Engineer: The target is the SMC-Scp complex subunit ScpB from Candidatus Lokiarchaeota: MNELSILMHLLSRRVNKYQLGATEEEICGLLNISGKYQAGLFNQLLINLSKHIEILGLNIRFNPIDDHWYISYESEISNIVKANPFENKPRLAASLFSIVISCISNFGATSVSEIAKLRKKKGILSDLRELENQGYINLDRDSGEISLTPLIGYELDINQLLTNLALKMKDED

The starting minibinder is: NNLLELAKDNPMQRLYAEQLYADAEAEAIRKIAERQEEEGVELTAEEVQEIVEEEYRDAEEQFRTLQSRAFKVVARQ

Predicted structure:
């Protein structure tokens, strides 16, 4: 039984409609990796698998929303094969972008009132309902709290987005 | 600083910047119409330009607000 074969299976699976892959804890549990050296051994397995699959145009990725590791096509290939779902919906894209940044900066949650301020726009509720219907956000209508579903972390490289946005601010200062 | 130039290499940031400018133009048009109705006369070219420039400044501040939040997240890691 090959550890790389088990890891490949776990990282390439679909868990449900919105989620792929598995957490480090689930992977390590199934591979009987534990103890002081768990993180190092896990990282080594990821590096080894990555080397084996990169020639196929595949990358190992991490979704910080659900802590899942998963496999997807390289970004260049993904851009060719999969169109940007918001290319002709820029208003929804702007609302979702504001929600993503606000949730991450506020420990996973934001509010309807906060997004309305950031978007300076009447009728933000229709955008929020559409984003909820498409499965990108959870909206608590009683409190106005908004949180992200895991879906957006598979469609955007959230950490790259944050880093890119932060670096452009440094360059101007 | 032109937001479209700053966002050109990231499709999601580009869409956001484009929408911020579109929002600014729509809001300027709305404010111009509202003020002309209230005053009963057309605004001068200088008054129109002032409203438009204010809305563009507001759009740039919206973008910088998100940049600042992103920077704080990155810095605390």
């Amino acid at each position: 039984m090959n550890e790389l074969s088990i890891l490949m299976h776990l990282l390439s699976r679909r868990v449900n409609k919105y989620q792929l892959g598995a957490t480090e804890e689930e992977i390590c549990g199934l591979l009987n990796i534990s103890g002081k050296y768990q993180a190092g051994l896990f990282n080594q397995l990821l590096i080894n698998l990555s080397k084996h699959i990169e020639i196929l145009g595949l990358n190992i990725r991490f979704n910080p929303i659900d802590d899942h590791w998963y496999i997807s096509y390289e970004s260049e290939i993904s851009n060719i094969v999969k169109a940007n779902p918001f290319e002709n919906k820029p208003r929804l894209a702007a609302s979702l972008f504001s929600i993503v940044i606000s949730c991450i900066s506020n420990f996973g949650a934001t509010s309807v009132s906060e997004i309305a301020k950031l978007r300076k726009k009447k009728g933000i509720l229709s955008d929020l309902r559409e984003l909820e219907n498409q499965g990108y956000i959870n909206l608590d209508r009683d409190s106005g709290e908004i949180s992200l579903t895991p879906l957006i972390g598979y469609e955007l490289d959230i950490n790259q987005l944050l880093t890119n946005l932060a670096l452009k601010m440094k360059d101007e200062d | 600083n032109n937001l479209l130039e700053l966002a050109k290499d990231n499709p999601m940031q580009r869409l956001y910047a484009e929408q911020l400018y579109a929002d600014a133009e729509a809001e300027a048009i709305r404010k111009i119409a509202e003020r002309q109705e209230e005053e009963g006369v057309e605004l001068t070219a200088e008054e129109v330009q002032e409203i438009v420039e204010e809305e563009y400044r507001d759009a740039e501040e919206q973008f910088r607000t998100l940049q600042s939040r992103a920077f704080k997240v990155v810095a605390r890691q």

Analyst: Every structure and binding outcome here is a computer prediction, not a measurement.

Engineer: Binder Asp58 only grazes target Lys120. Does Asp58→Glu make a better or a worse binder?

Analyst: Neither; predicted binding stays comparable, so the starting design remains the current lead. The longer glutamate forms a salt bridge with target Lys120, but competition from water may leave that pairing worth little.

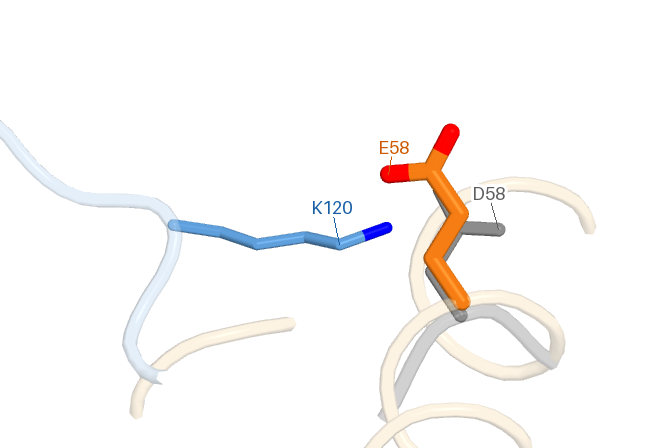
Asp58→Glu beside target Lys120, with the old side chain gray, the new one orange and target residues blue. Only one of the repeated predictions is pictured each time, with dashes for its possible hydrogen bonds; the text follows the consensus of the predictions, so the two can differ.

Engineer: Binder Arg30, in helix 2, has no stable contact with the target. Is binding preserved with Arg30→Asp?

Analyst: Yes, it is essentially preserved in the prediction, and the mutation is not kept. Aspartate makes no lasting contact either, which probably explains why reversing the charge matters so little.

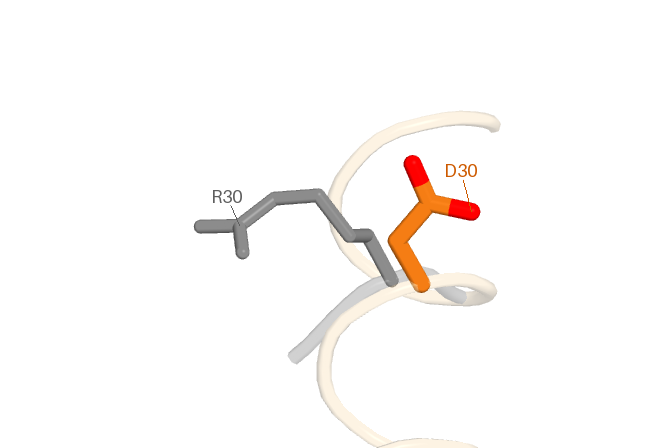
Arg30→Asp, with no target residue near enough to draw.

Engineer: Binder Arg14 has no regular partner on the target, while Val74 rests against target Leu162 and Ala166. How does Arg14→Ala with Val74→Gly fare against the current lead?

Analyst: It is predicted to fare far worse, and no reliable bound arrangement emerges. Glycine removes a nonpolar side chain and may loosen helix 3, but the two mutations' effects cannot be separated.

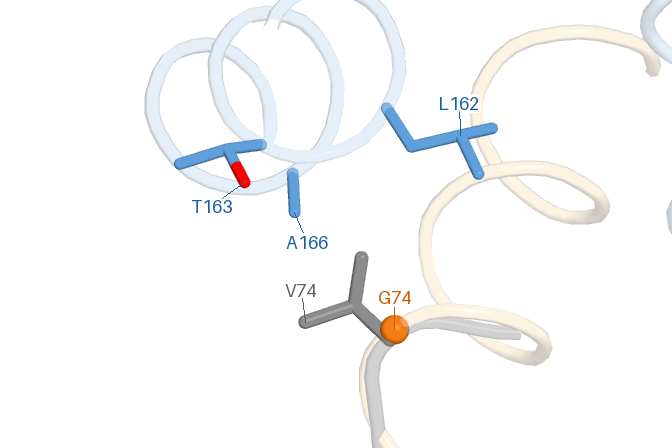
Val74→Gly with target Leu162, Thr163 and Ala166.

Engineer: Binder Met12 contacts target Ala93, Phe97 and Leu156, binder Ala70 meets target Leu162 and Leu165, and binder Ala7 has no lasting contact. What's the verdict on Ala7→Asp, Met12→Lys and Ala70→Val?

Analyst: Unfavourable, with far weaker predicted binding and an uncertain placement. Lysine would bring a charge into a nonpolar patch, and valine may crowd the space that alanine occupies. Any of the three mutations could contribute.

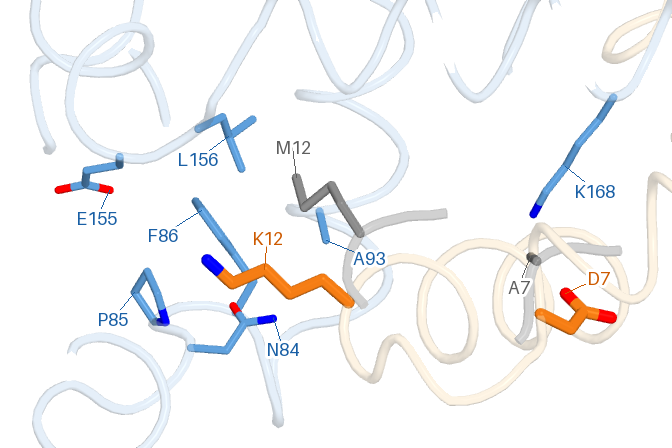
Met12→Lys and Ala7→Asp laid onto the earlier design's pose, with target residues including Phe86, Ala93, Leu156 and Lys168.

Engineer: Binder Leu20 brushes target Arg119, and binder Ala70 sits against target Leu162 and Leu165. Do Leu20→Arg and Ala70→Gly make a better or a worse binder?

Analyst: A far worse one, by prediction, with no trustworthy structure to read contacts from. The new arginine might repel target Arg119, while glycine gives up a methyl group and tends to destabilize helices.

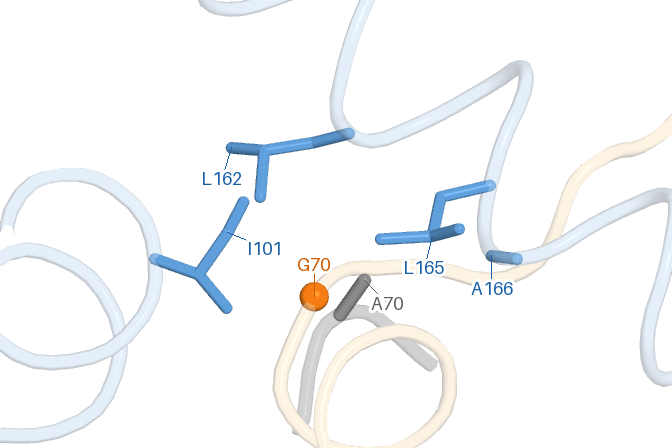
Ala70→Gly laid onto the earlier design's pose, with target Ile101, Leu162, Leu165 and Ala166.

Engineer: Arg14→Glu and Ala70→Ile replace the binder's unengaged arginine and that same alanine facing the target's leucines. Is binding preserved?

Analyst: No, predicted binding is greatly reduced, and the binder cannot be placed with confidence. Isoleucine may be too bulky where the helices meet, though the accompanying charge reversal prevents a firm attribution.

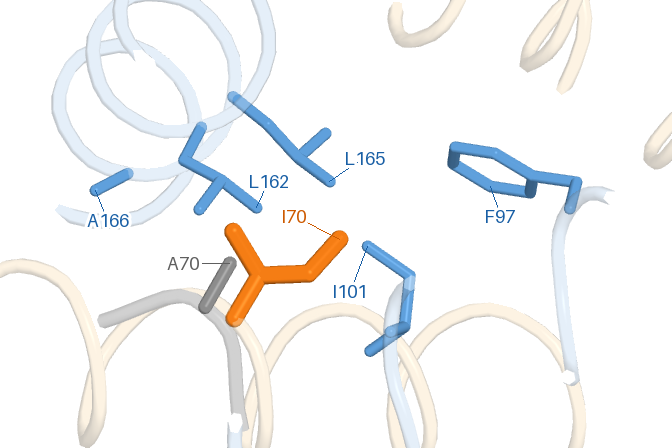
Ala70→Ile with target Phe97, Ile101, Leu162, Leu165 and Ala166.

Engineer: Binder Leu66, in helix 3, nestles among target Phe97, Ser98, Ile101 and Leu118. How does Leu66→Phe fare?

Analyst: It fares worse in the prediction. Phenylalanine keeps the same neighbours, while binder Arg69 gains contact with target Ile101 and binder Gln62 loses target Lys120. The rigid ring probably fits this pocket less well, so being hydrophobic seems insufficient without a suitable shape.

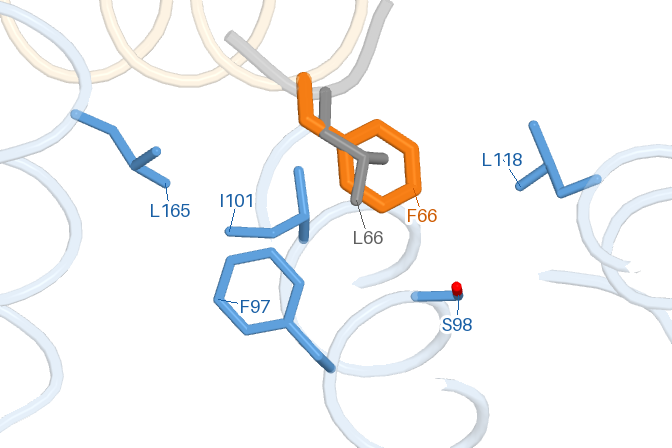
Leu66→Phe with target Phe97, Ser98, Ile101, Leu118 and Leu165.

Engineer: In binder helix 2, Tyr16 lies against target Ala94 and Phe97. Binder Leu20 skims target Arg119, with which binder Asp23 forms a salt bridge. What's the verdict on Tyr16→Met, Leu20→Lys and Asp23→Thr?

Analyst: Unfavourable: computed binding is far weaker, with no dependable pose, so the starting design is still the current lead. Losing the aromatic ring may cost packing, and removing an acid while adding a positive charge near target Arg119 may turn attraction into repulsion.

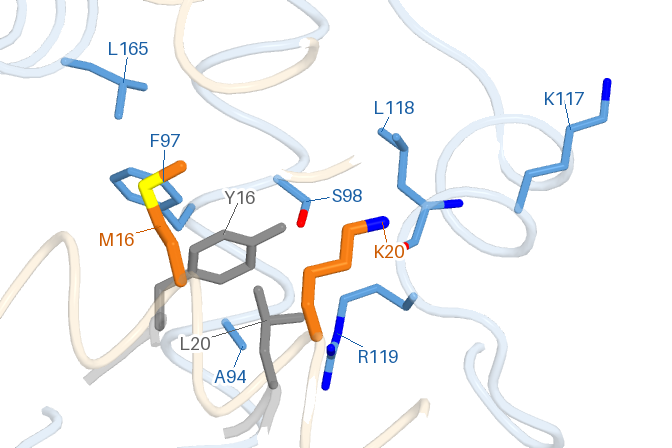
Tyr16→Met and Leu20→Lys laid onto the earlier design's pose, with target residues including Ala94, Phe97 and Arg119.

Engineer: Binder Leu6, in helix 1, has no consistent contact, and binder Asp58 just reaches target Lys120. Do Leu6→Glu and Asp58→Glu make a better or a worse binder?

Analyst: A better binder, as predicted, and this variant becomes the current lead. Binder Glu6 contacts target Lys168 and forms a backbone hydrogen bond with it, despite the like charge of target Glu172 nearby. Binder Glu58 makes a salt bridge with target Lys120, while binder Arg76 loses its hydrogen bond to the backbone of target Ile104. Since Asp58→Glu alone is neutral, the gain likely comes from Leu6→Glu or from the pairing.

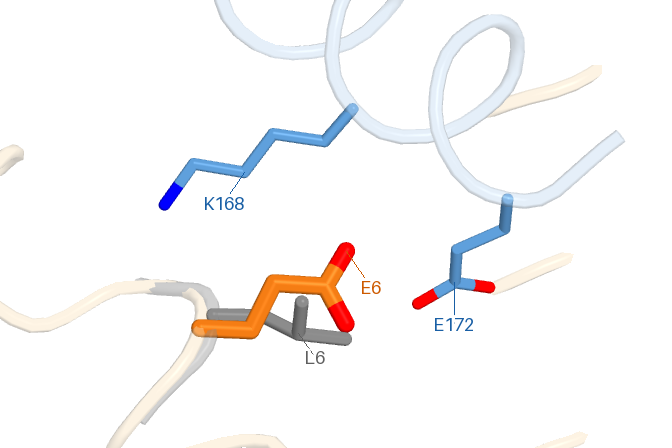
Leu6→Glu with target Lys168 and Glu172.

Engineer: Binder Val74 leans on target Leu162 and Ala166. Is binding preserved with Val74→Gln?

Analyst: No, it is predicted to be reduced. Glutamine retains target Leu162 and hydrogen bonds to target Thr163, but loses Ala166. A compact nonpolar side chain seems more useful here than an added hydrogen bond, which also fits the earlier variant with glycine at this position.

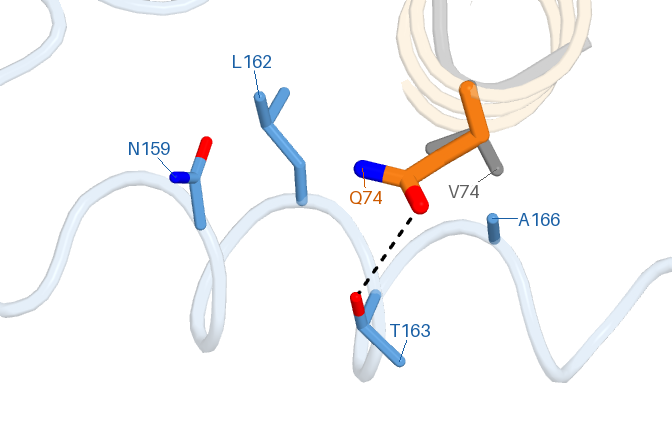
Val74→Gln with target Asn159, Leu162, Thr163 and Ala166.

Engineer: Binder Arg69 hydrogen bonds to target Ser102, forms a salt bridge with target Glu114 and touches target Leu118. How does Arg69→Met fare?

Analyst: It is predicted to fare better and becomes the current lead. Methionine gives up the polar bonds and settles against target Ile101, Ser102 and Leu118. Binder Arg76 regains its bond to the backbone of target Ile104, while binder Gln13 loses target Phe97. This partly nonpolar surface may prefer a flexible, uncharged chain that is easier to remove from water.

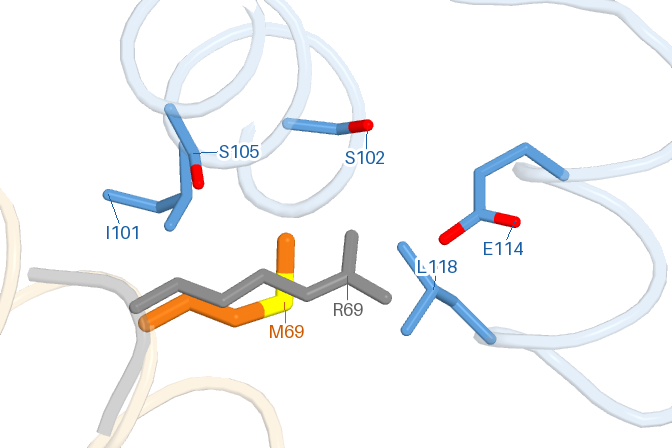
Arg69→Met with target Ile101, Ser102, Ser105, Glu114 and Leu118.

Engineer: Binder Arg14, Glu18 and Arg30, all in helix 2, lack stable target contacts. What's the verdict on Arg14→Tyr, Glu18→Lys and Arg30→Asp?

Analyst: Favourable: predicted binding improves, and all three enter the current lead. None of the new residues steadily engages the target, so their contacts don't explain the gain. Elsewhere, binder Asn10 gains a hydrogen bond to target Asn164 and binder Met12 picks up target Ala93, suggesting an indirect effect that cannot be assigned to one mutation.

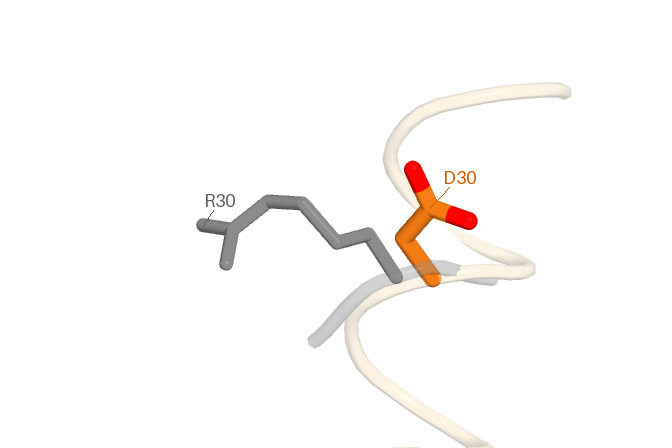
Arg30→Asp, with no target residue close enough to show.

Engineer: Binder Ala70 now rests on target Leu165. Does Ala70→Gly alone make a better or a worse binder?

Analyst: A far worse binder in the prediction. Glycine only grazes target Ile101 and Ala166, and the binder shifts, gaining some contacts but losing others, including its Asn10 bond to target Asn164. Alanine probably both fills a tight space and steadies helix 3. That would also fit the valine and isoleucine variants, although those carry other mutations.

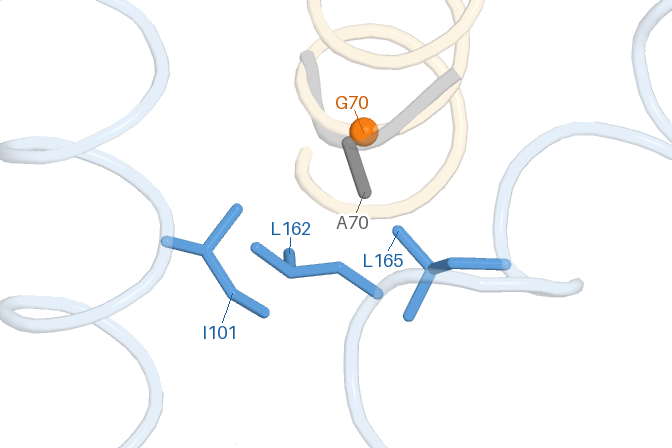
Ala70→Gly with target Ile101, Leu162 and Leu165.

Engineer: Binder Met12 now contacts target Phe86, Ala93, Phe97, Leu156 and Leu161. Binder Gln19 meets target Pro90, Arg91 and Ala94, and binder Gln67 meets target Leu165 and Met169; both glutamines hydrogen bond to the target's backbone. Is binding preserved with Met12→Val, Gln19→Ser and Gln67→Phe?

Analyst: Yes, modelled binding is essentially preserved, and the current lead stays. The binder repositions, with its Val12 against target Ile80, Phe97, Leu161, Asn164 and Leu165. Its Ser19 makes only slight contact, and its Phe67 meets target Ala166, Leu167 and Lys168. New packing may offset the lost interactions.

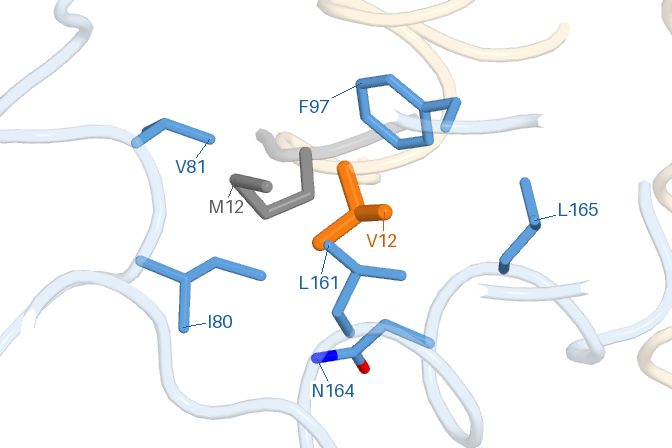
Met12→Val with the old binder laid onto the new pose, showing target residues including Ile80, Phe97 and Leu161.

Engineer: Binder Gln13 touches target Leu165, binder Leu66 fills the pocket of target Phe97, Ser98, Ile101 and Leu118, and binder Ser68 brushes target Met169. How do Gln13→Met, Leu66→Val and Ser68→Ala fare?

Analyst: They are predicted to fare worse. Binder Met13 reaches target Leu161, Asn164 and Leu165, and binder Ala68 contacts target Met169. However, binder Val66 loses target Ser98 and Leu118, and binder Asn10 and Leu15 lose target Asn164 and Phe86, respectively. Valine may underfill the pocket, though its effect is not isolated.

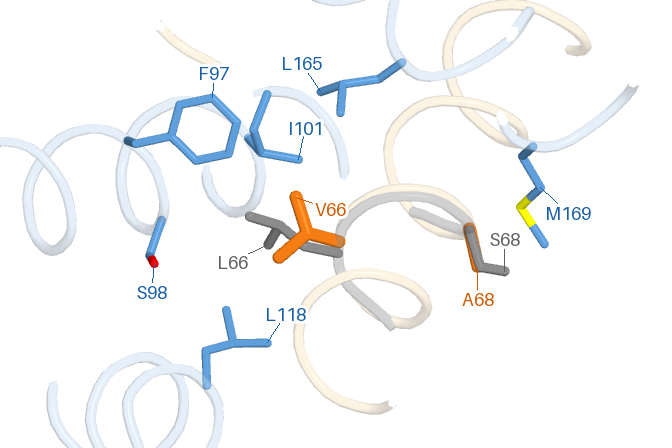
Leu66→Val and Ser68→Ala with target residues including Phe97, Ile101, Leu118 and Met169.

Engineer: Binder Gln13 contacts target Leu165, binder Glu58 now only skims target Lys120, and binder Met69 lies against target Ser102, Ser105 and Leu118. What's the verdict on Gln13→Ile, Glu58→Asp and Met69→Arg?

Analyst: Unfavourable, with weaker predicted binding. Binder Ile13 adds target Phe97, Leu161 and Asn164, while binder Asp58 and Arg69 form salt bridges with target Lys120 and Glu114, respectively. But binder Glu6 loses target Lys168, and binder Asn10 loses target Asn164. The result fits a preference for methionine at binder position 69, though the other mutations may contribute.

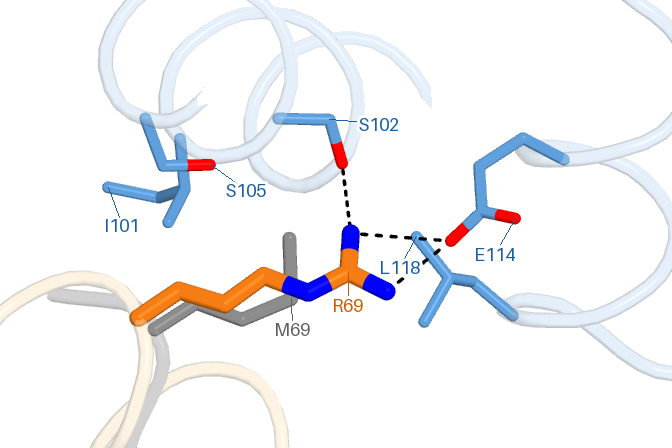
Met69→Arg with target Ile101, Ser102, Ser105, Glu114 and Leu118.

Engineer: Binder Asn1, in the loop at the chain's start, has no persistent contact. Does Asn1→Ile make a better or a worse binder?

Analyst: Neither; expected binding stays comparable, and the current lead is unchanged. Isoleucine also finds no steady partner, so its hydrophobic surface probably goes unused.

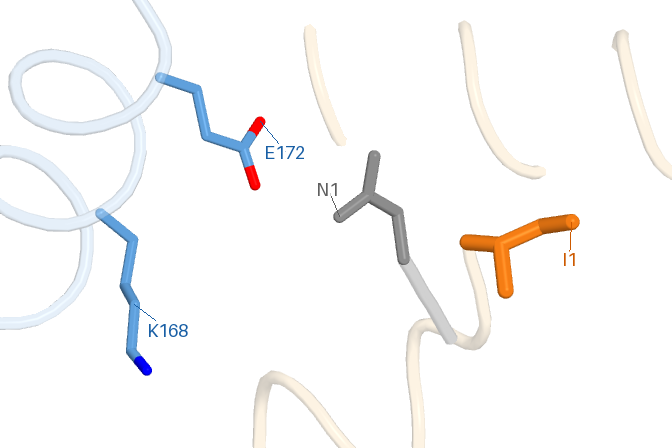
Asn1→Ile with target Lys168 and Glu172.

Engineer: Binder Met12 occupies the nonpolar patch around target Phe86 and Phe97, binder Ser68 grazes target Met169, and binder Val73 meets target Ile104, Ser105 and Leu162. Is binding preserved with Met12→Asn, Ser68→His and Val73→Met?

Analyst: No, computed binding is reduced. Binder Asn12 hydrogen bonds to target Asn84 but loses target Phe86, Ala93 and Leu156, and binder Leu15 also loses the first two. Binder His68 remains peripheral, and binder Met73 loses target Leu162. Thinner nonpolar packing is a plausible cause, without singling out one mutation.

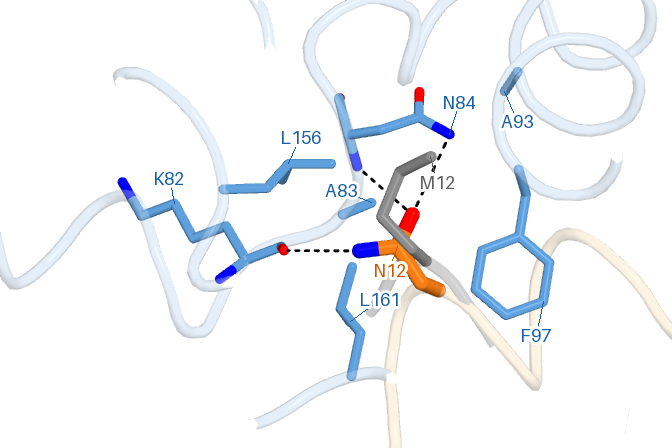
Met12→Asn with target residues including Asn84, Ala93, Phe97, Leu156 and Leu161.

Engineer: Which design is best overall?

Analyst: The one carrying Leu6→Glu, Arg14→Tyr, Glu18→Lys, Arg30→Asp, Asp58→Glu and Arg69→Met. It is predicted to bind far better than the start, with a confidently modelled interface: NNLLEEAKDNPMQYLYAKQLYADAEAEAIDKIAERQEEEGVELTAEEVQEIVEEEYREAEEQFRTLQSMAFKVVARQ

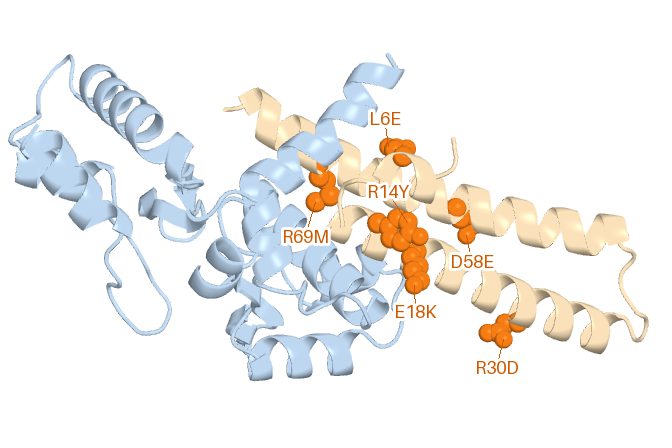
The final complex, with the target pale blue, the binder pale orange and side chains that differ from the start as orange spheres.

Engineer: What does this target want from a binder?

Analyst: The predictions favour a closely fitted, largely nonpolar face built from two helices. On binder helix 2, Met12, Leu15 and Tyr16 cover the patch around target Phe86, Ala93 and Phe97. Binder helix 3 does best with leucine at 66, uncharged methionine at 69, alanine at 70 against target Leu165, and compact valines at 73 and 74 beside target Leu162.

Polar residues line the edges, where binder Glu6, Asn10, Gln19 and Asp23 meet target Lys168, Asn164, Arg91 and Arg119, respectively. Binder Arg76 bonds to the target's backbone at Ile104 and Ser105.

In the binder, single mutations argue against glycine at 70, phenylalanine at 66, glutamine at 74 and arginine at 69. Combined mutations suggest, less firmly, avoiding branched residues at 70, polar or charged ones at 12, and positive charge near target Arg119. Overall, the predictions favour preserving snug nonpolar packing over trading it for another hydrogen bond or salt bridge.